The target is a YgiT-type zinc finger protein from Selenomonas, or possibly one domain of it, with the sequence: MKRTLDNEITCMVCGGDAILKYGDYERNGIVHHDFPYWECSQCGEKHYDIDMLIELDEREKKVKATA

The starting antibody Fv, with heavy (H:) and light (L:) chains each numbered sequentially, is: VH: DVQLQESGPGLVKPSQSLSLTCTVTGYPITMINLINWIRQFPGNKLEWMGYISSSGRTNYNPSLKSRISITRDTSKNQFFLQLNSVTTEDTATYYCAIIFYSYSYWGQGTLVTVSA VL: DIVLTQSPTIMSVSPGEKVTLTCSASSSVNTKFFYWYQQKPGSSPKVWIYSTSNLASGVPARFSGSGSGTSYSLTISSMEAEDAASYFCLQNDKGRFTFGGGTKLELK

All structures and binding outcomes described here come from computation, and none has been measured.

The first candidate, carrying H:L34Y and H:R57I, is predicted to underperform the starting design. H:Tyr34 extends the leucine's contact with target Met12 to Val13 and His47. H:Ile57, however, cannot reproduce the arginine's salt bridge to target Glu45 or its hydrogen bond to the Cys43 backbone. These losses may outweigh the added packing, although the replacements are not tested separately.

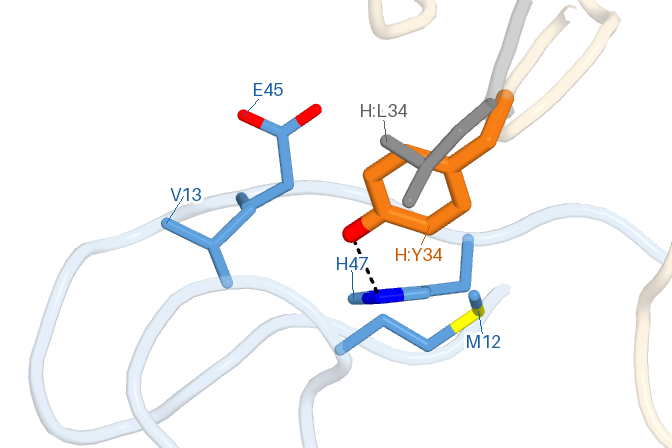
H:L34Y is shown near target Met12, Val13, Glu45 and His47, with the old side chain gray, the new one orange and the target's residues blue. The close-ups each come from a single predicted structure, whose polar contacts are dashed; the description keeps to bonds found in a majority of the models.

H:S54D is predicted to be favorable for binding. In the second heavy-chain loop, the serine's hydrogen bonds to target Glu45 give way to packing against Lys46. The lysine may complement the new negative charge, but Glu45 is also close, so the contacts do not fully explain the gain. This design becomes the parent sequence.

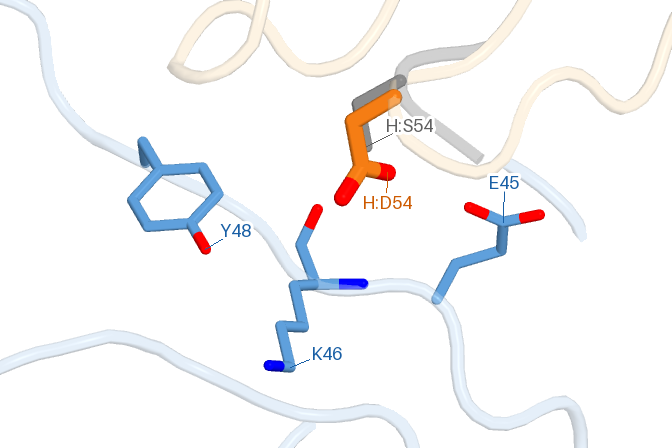
H:S54D is shown with target Glu45, Lys46 and Tyr48.

The binder with H:L34F and H:F100L falls far below the parent sequence in predicted binding. Both original residues lie against target Met12, and H:Phe100 also meets Tyr48 and Asp49. The candidate yields no reliable bound structure, so disruption of this shared patch remains a conjecture.

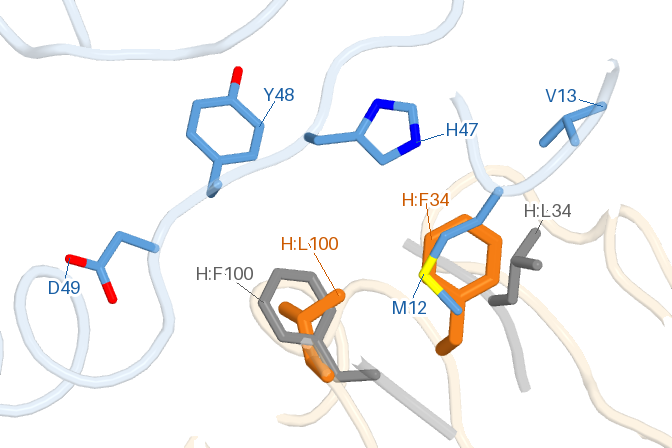
H:L34F and H:F100L are shown with target Met12, Val13, His47, Tyr48 and Asp49.

With L:K32R and L:K94R, the binder is expected to bind the target more readily. L:Lys32 only grazes target Thr10, whereas the arginine forms a hydrogen bond with it, plausibly through its greater reach. L:94 rests on target Cys14 before and after. The new bond is an attractive but unproven explanation, and both replacements enter the parent sequence.

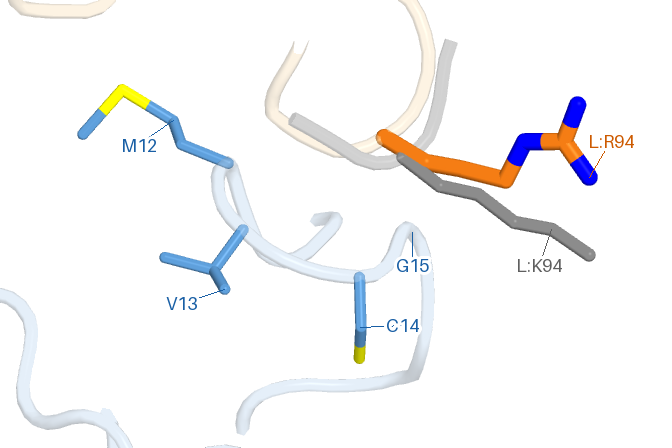
L:K94R is shown with target Met12, Val13, Cys14 and Gly15.

The pairing of H:M31P with the reversion L:R94K is computed to destabilize binding. H:Pro31, in the first heavy-chain loop, retains the methionine's contacts with target Tyr25 and Tyr48, and L:Lys94 stays on Cys14. The losses occur elsewhere: H:Val2 and H:Tyr27 leave target Ile54, and H:Asn33 leaves Met12. The parent sequence is retained.

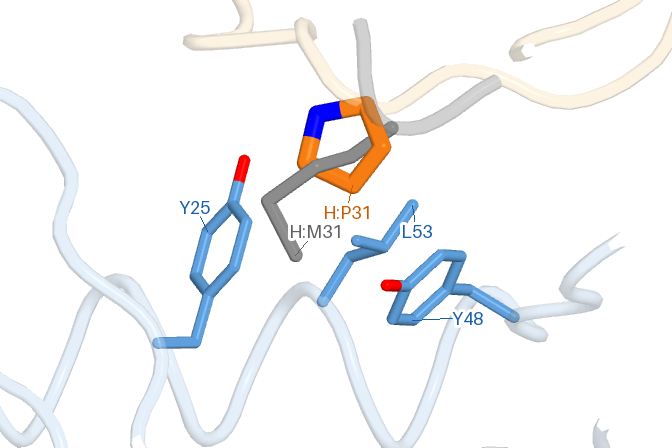
H:M31P is shown with target Tyr25, Tyr48 and Leu53.

Under H:Y27I and L:R94K, predicted binding is worse. H:Tyr27 spans Ile50, Leu53 and Ile54 on a target helix, while the smaller isoleucine here reaches only the first two. L:94 keeps its Cys14 contact, but H:Asn33 loses packing on target Met12 and Lys46. Reduced coverage may contribute, and neither replacement is kept.

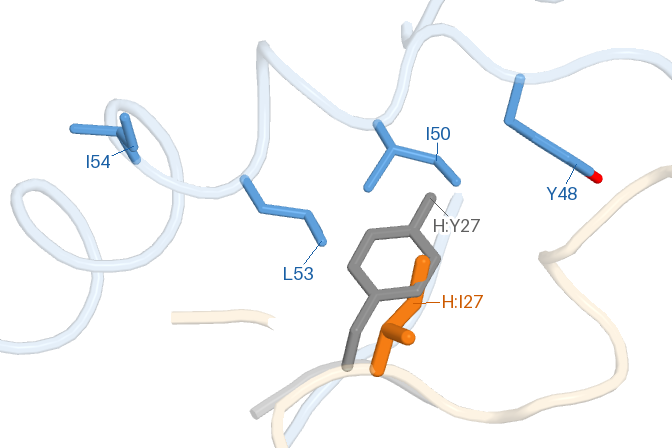
H:Y27I is shown with target Tyr48, Ile50, Leu53 and Ile54.

A candidate carrying L:F33L and L:R94K also underperforms the parent sequence in the model. L:Phe33 lies across target Thr10, Cys11 and Met12, and leucine gives up Cys11, while L:94 still meets Cys14. A broad ring may cover this stretch better than a branched side chain.

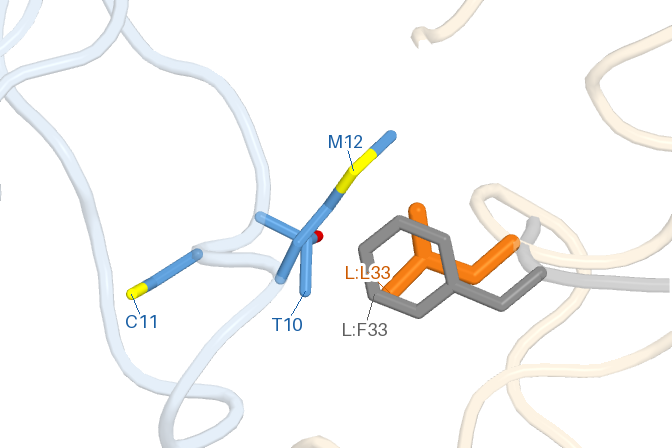
L:F33L is shown with target Thr10, Cys11 and Met12.

H:S53W together with H:Y101G is predicted to be strongly unfavorable. The tryptophan preserves the serine's hydrogen bond to target Glu45, adds one to the Lys46 backbone and packs against Met12, Val13 and His47. Glycine, in the third heavy-chain loop, loses the tyrosine's packing on target Ile9 and Met12 and its hydrogen bond to the Thr10 backbone. Removal of this anchor is a likely cost, though the bulky tryptophan may also be responsible.

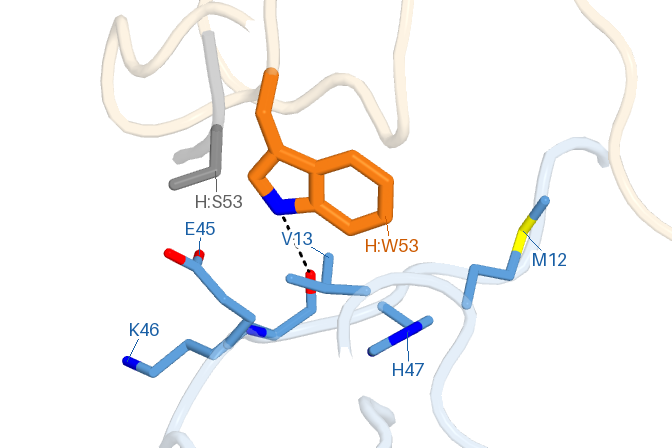
H:S53W is shown with target Met12, Val13, Glu45, Lys46 and His47.

The binder with H:M31P alone underperforms the parent sequence in predicted binding. Proline keeps target Tyr25 and Tyr48 and even adds Leu53, so its own contacts do not explain the decline. Nearby, H:Tyr27 leaves target Ile50 and H:Asn33 leaves Met12, suggesting that proline's constrained backbone alters the surrounding loop.

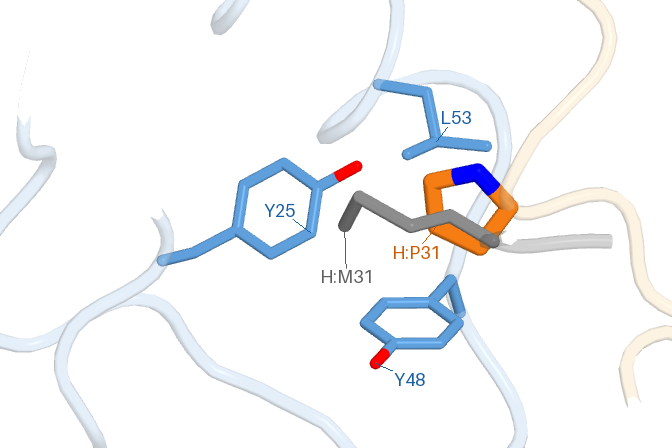
H:M31P is shown beside target Tyr25, Tyr48 and Leu53.

With H:Y27I and H:P28Y, the binder is expected to engage the target more readily. H:Ile27 keeps only Ile54 of the tyrosine's helical contacts. H:Tyr28, however, packs against target Arg27 and Asp57, where proline merely brushed Arg27, and H:Asn33 gains a hydrogen bond to Glu45. Since H:Y27I earlier accompanied a decline, the benefit may depend on the new ring at H:28 or on the pair together. Both join the parent sequence.

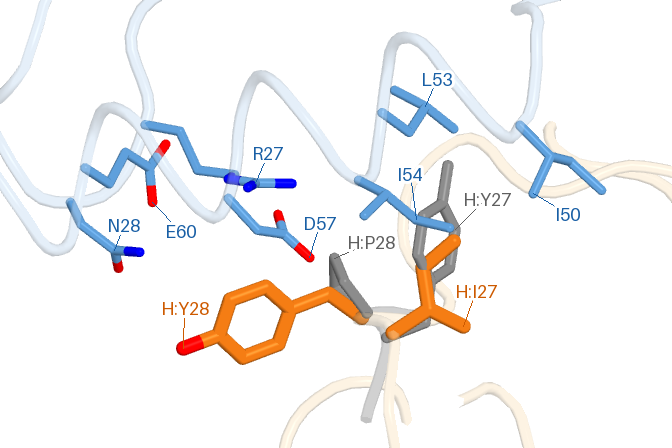
H:Y27I and H:P28Y are shown, with the old binder laid onto the new pose, near target Arg27, Asn28, Ile50, Leu53, Ile54, Asp57 and Glu60.

The combination of H:M31P and H:R57K is computed to be destabilizing for binding. H:Met31 now touches target Tyr25, Phe35, Tyr48 and Leu53, and proline exchanges Phe35 for Leu56. Lysine preserves the charge at H:57 but loses both the Glu45 salt bridge and the Cys43 backbone bond, which suggests that these contacts need arginine's length and geometry.

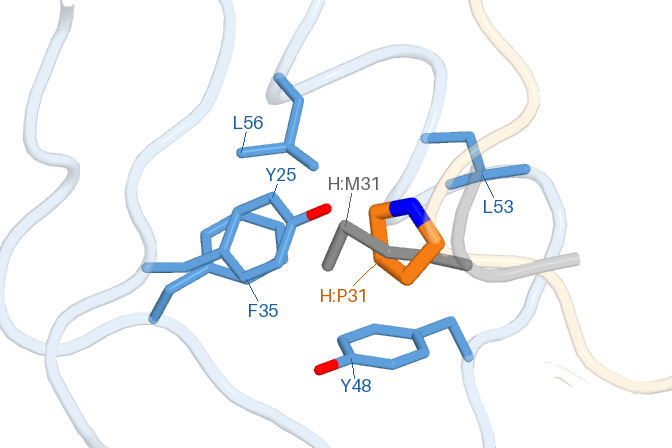
H:M31P is shown with target Tyr25, Phe35, Tyr48, Leu53 and Leu56.

Under H:M31P alone, applied to this newer parent sequence, predicted binding is again worse. The same exchange of Phe35 for Leu56 occurs, H:Tyr28 leaves target Asp57, and H:Asn33 loses its hydrogen bonds to Glu45 and the Lys46 backbone. Proline thus carries a cost even with H:Arg57 intact, probably by disturbing its neighbors.

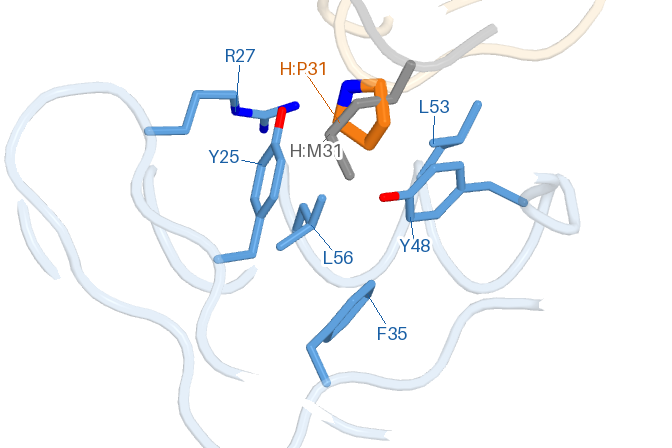
H:M31P is shown with target Tyr25, Arg27, Phe35, Tyr48, Leu53 and Leu56.

The candidate carrying only L:R94K roughly matches the parent sequence in predicted binding. Either long, basic side chain packs against target Cys14. This suggests that the earlier declines involving the reversion arose mainly from its partners, and that L:K32R supplied the gain in the light-chain pair. L:Arg94 is retained.

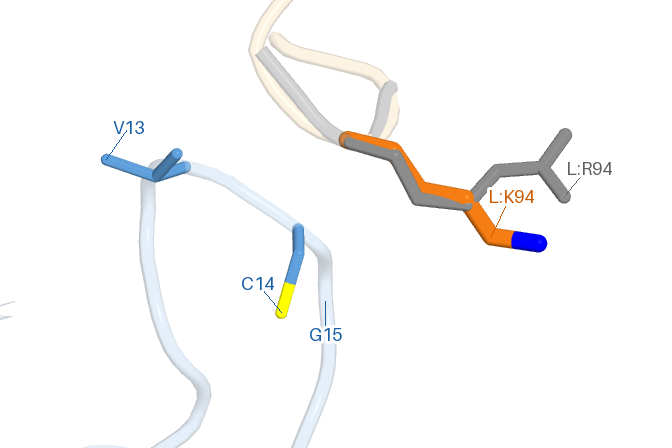
L:R94K is shown with target Val13, Cys14 and Gly15.

H:I32R with H:F100L is predicted to be highly unfavorable, and the binder shifts on the target. H:32 moves from target Ile50 and Leu53 to Tyr25 and Tyr48. H:Leu100 loses the phenylalanine's contacts with Met12, His47 and Tyr48, keeping Ile50 and adding Leu53. Placing a charge at a hydrophobic contact and removing a central ring could each unsettle the interface.

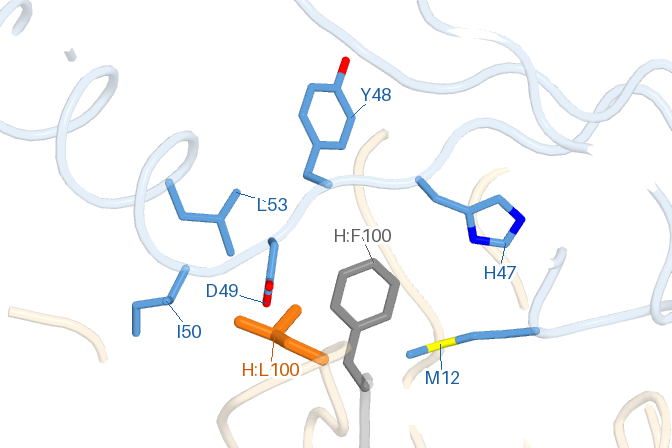
H:F100L is shown with target Met12, His47, Tyr48, Asp49, Ile50 and Leu53.

The binder with H:Y101F and H:Y103F falls far short of the parent sequence in the model, although each residue loses only a hydroxyl. H:Phe101 no longer bonds to the target Thr10 backbone or packs on Met12 and His47, and only skims Ile9 and Thr10. H:Phe103 still lies against target Ile50 and Asp51 but loses the hydrogen bonds to Asp49 and Asp51. The hydroxyls appear to help seat these rings, though their separate contributions are unresolved.

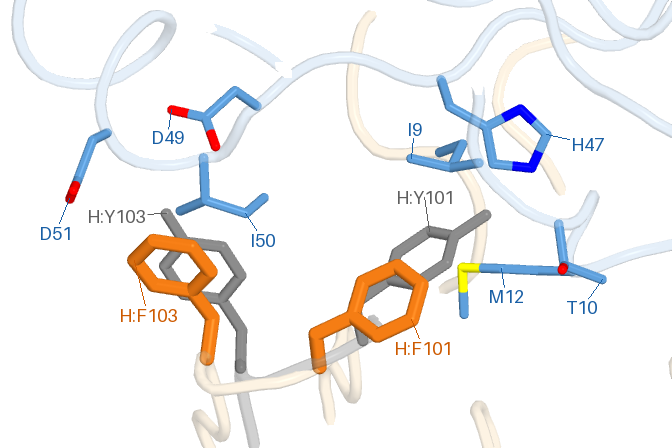
H:Y101F and H:Y103F are shown with target Ile9, Thr10, Met12, His47, Asp49, Ile50 and Asp51.

With H:M31P and L:R94K on the current parent sequence, the binder is expected to bind less readily. L:Lys94 remains on target Cys14, but proline makes no stable contact in place of the methionine's, and H:Tyr28 and H:Asn33 again lose interactions. Given the neutral result for the reversion alone, proline is the probable cause.

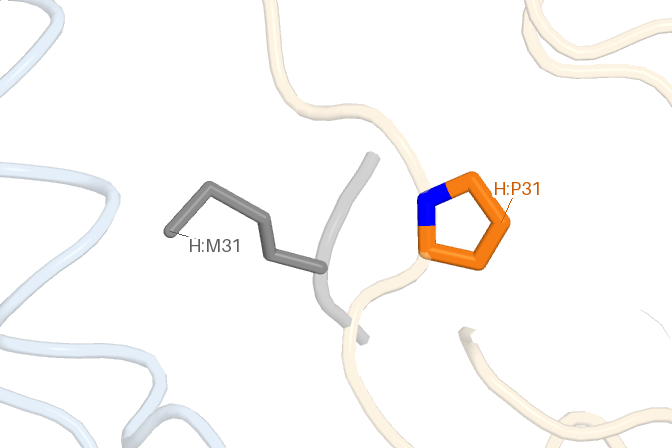
H:M31P is shown with the old binder laid onto the new pose and no target residue close enough to be drawn.

The best design therefore carries H:Y27I, H:P28Y, H:S54D, L:K32R and L:K94R. It is predicted to bind far better than the starting design, through a confidently modelled interface, and its sequence is: VH: DVQLQESGPGLVKPSQSLSLTCTVTGIYITMINLINWIRQFPGNKLEWMGYISDSGRTNYNPSLKSRISITRDTSKNQFFLQLNSVTTEDTATYYCAIIFYSYSYWGQGTLVTVSA VL: DIVLTQSPTIMSVSPGEKVTLTCSASSSVNTRFFYWYQQKPGSSPKVWIYSTSNLASGVPARFSGSGSGTSYSLTISSMEAEDAASYFCLQNDRGRFTFGGGTKLELK

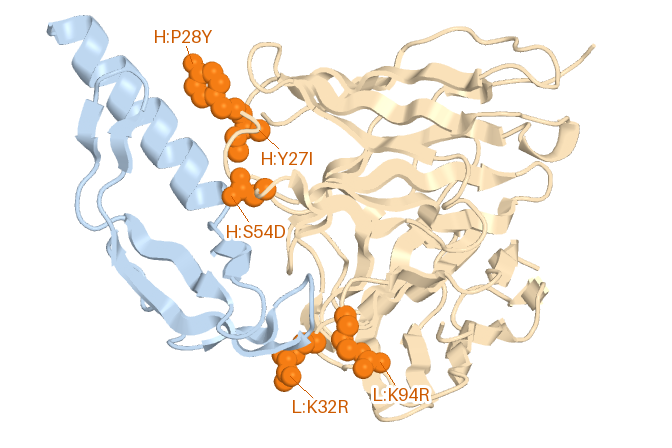
The final complex is shown with the target pale blue, the binder pale orange and the side chains that differ from the start as orange spheres.

The predictions favor a binder that covers the target's hydrophobic surface while satisfying the polar groups around it. Near target Met12, they favor H:Leu34, H:Phe100 and L:Phe33, with H:Tyr101 and L:Arg32 hydrogen bonding to Thr10. H:Tyr103 supplies a hydroxyl for target Asp49 and Asp51. The target's helical face and neighboring aromatic residues suit nonpolar side chains at H:Met31 and H:Ile32, while H:Ile27 paired with H:Tyr28 extends coverage to Arg27 and Asp57. Target Glu45 is best served by H:Arg57 and small hydrogen-bond donors at H:Asn33, H:Ser53 and H:Ser55, with aspartate preferred to serine at H:54. Either arginine or lysine suffices at L:94.

The clearest replacement to avoid is proline at H:31, which lowers predicted binding even alone. On the evidence of paired replacements, the predictions also disfavor leucine at H:100 or L:33, a larger ring at H:34, a charge at H:32, loss of H:Arg57, and removal of the tyrosine hydroxyls at H:101 and H:103.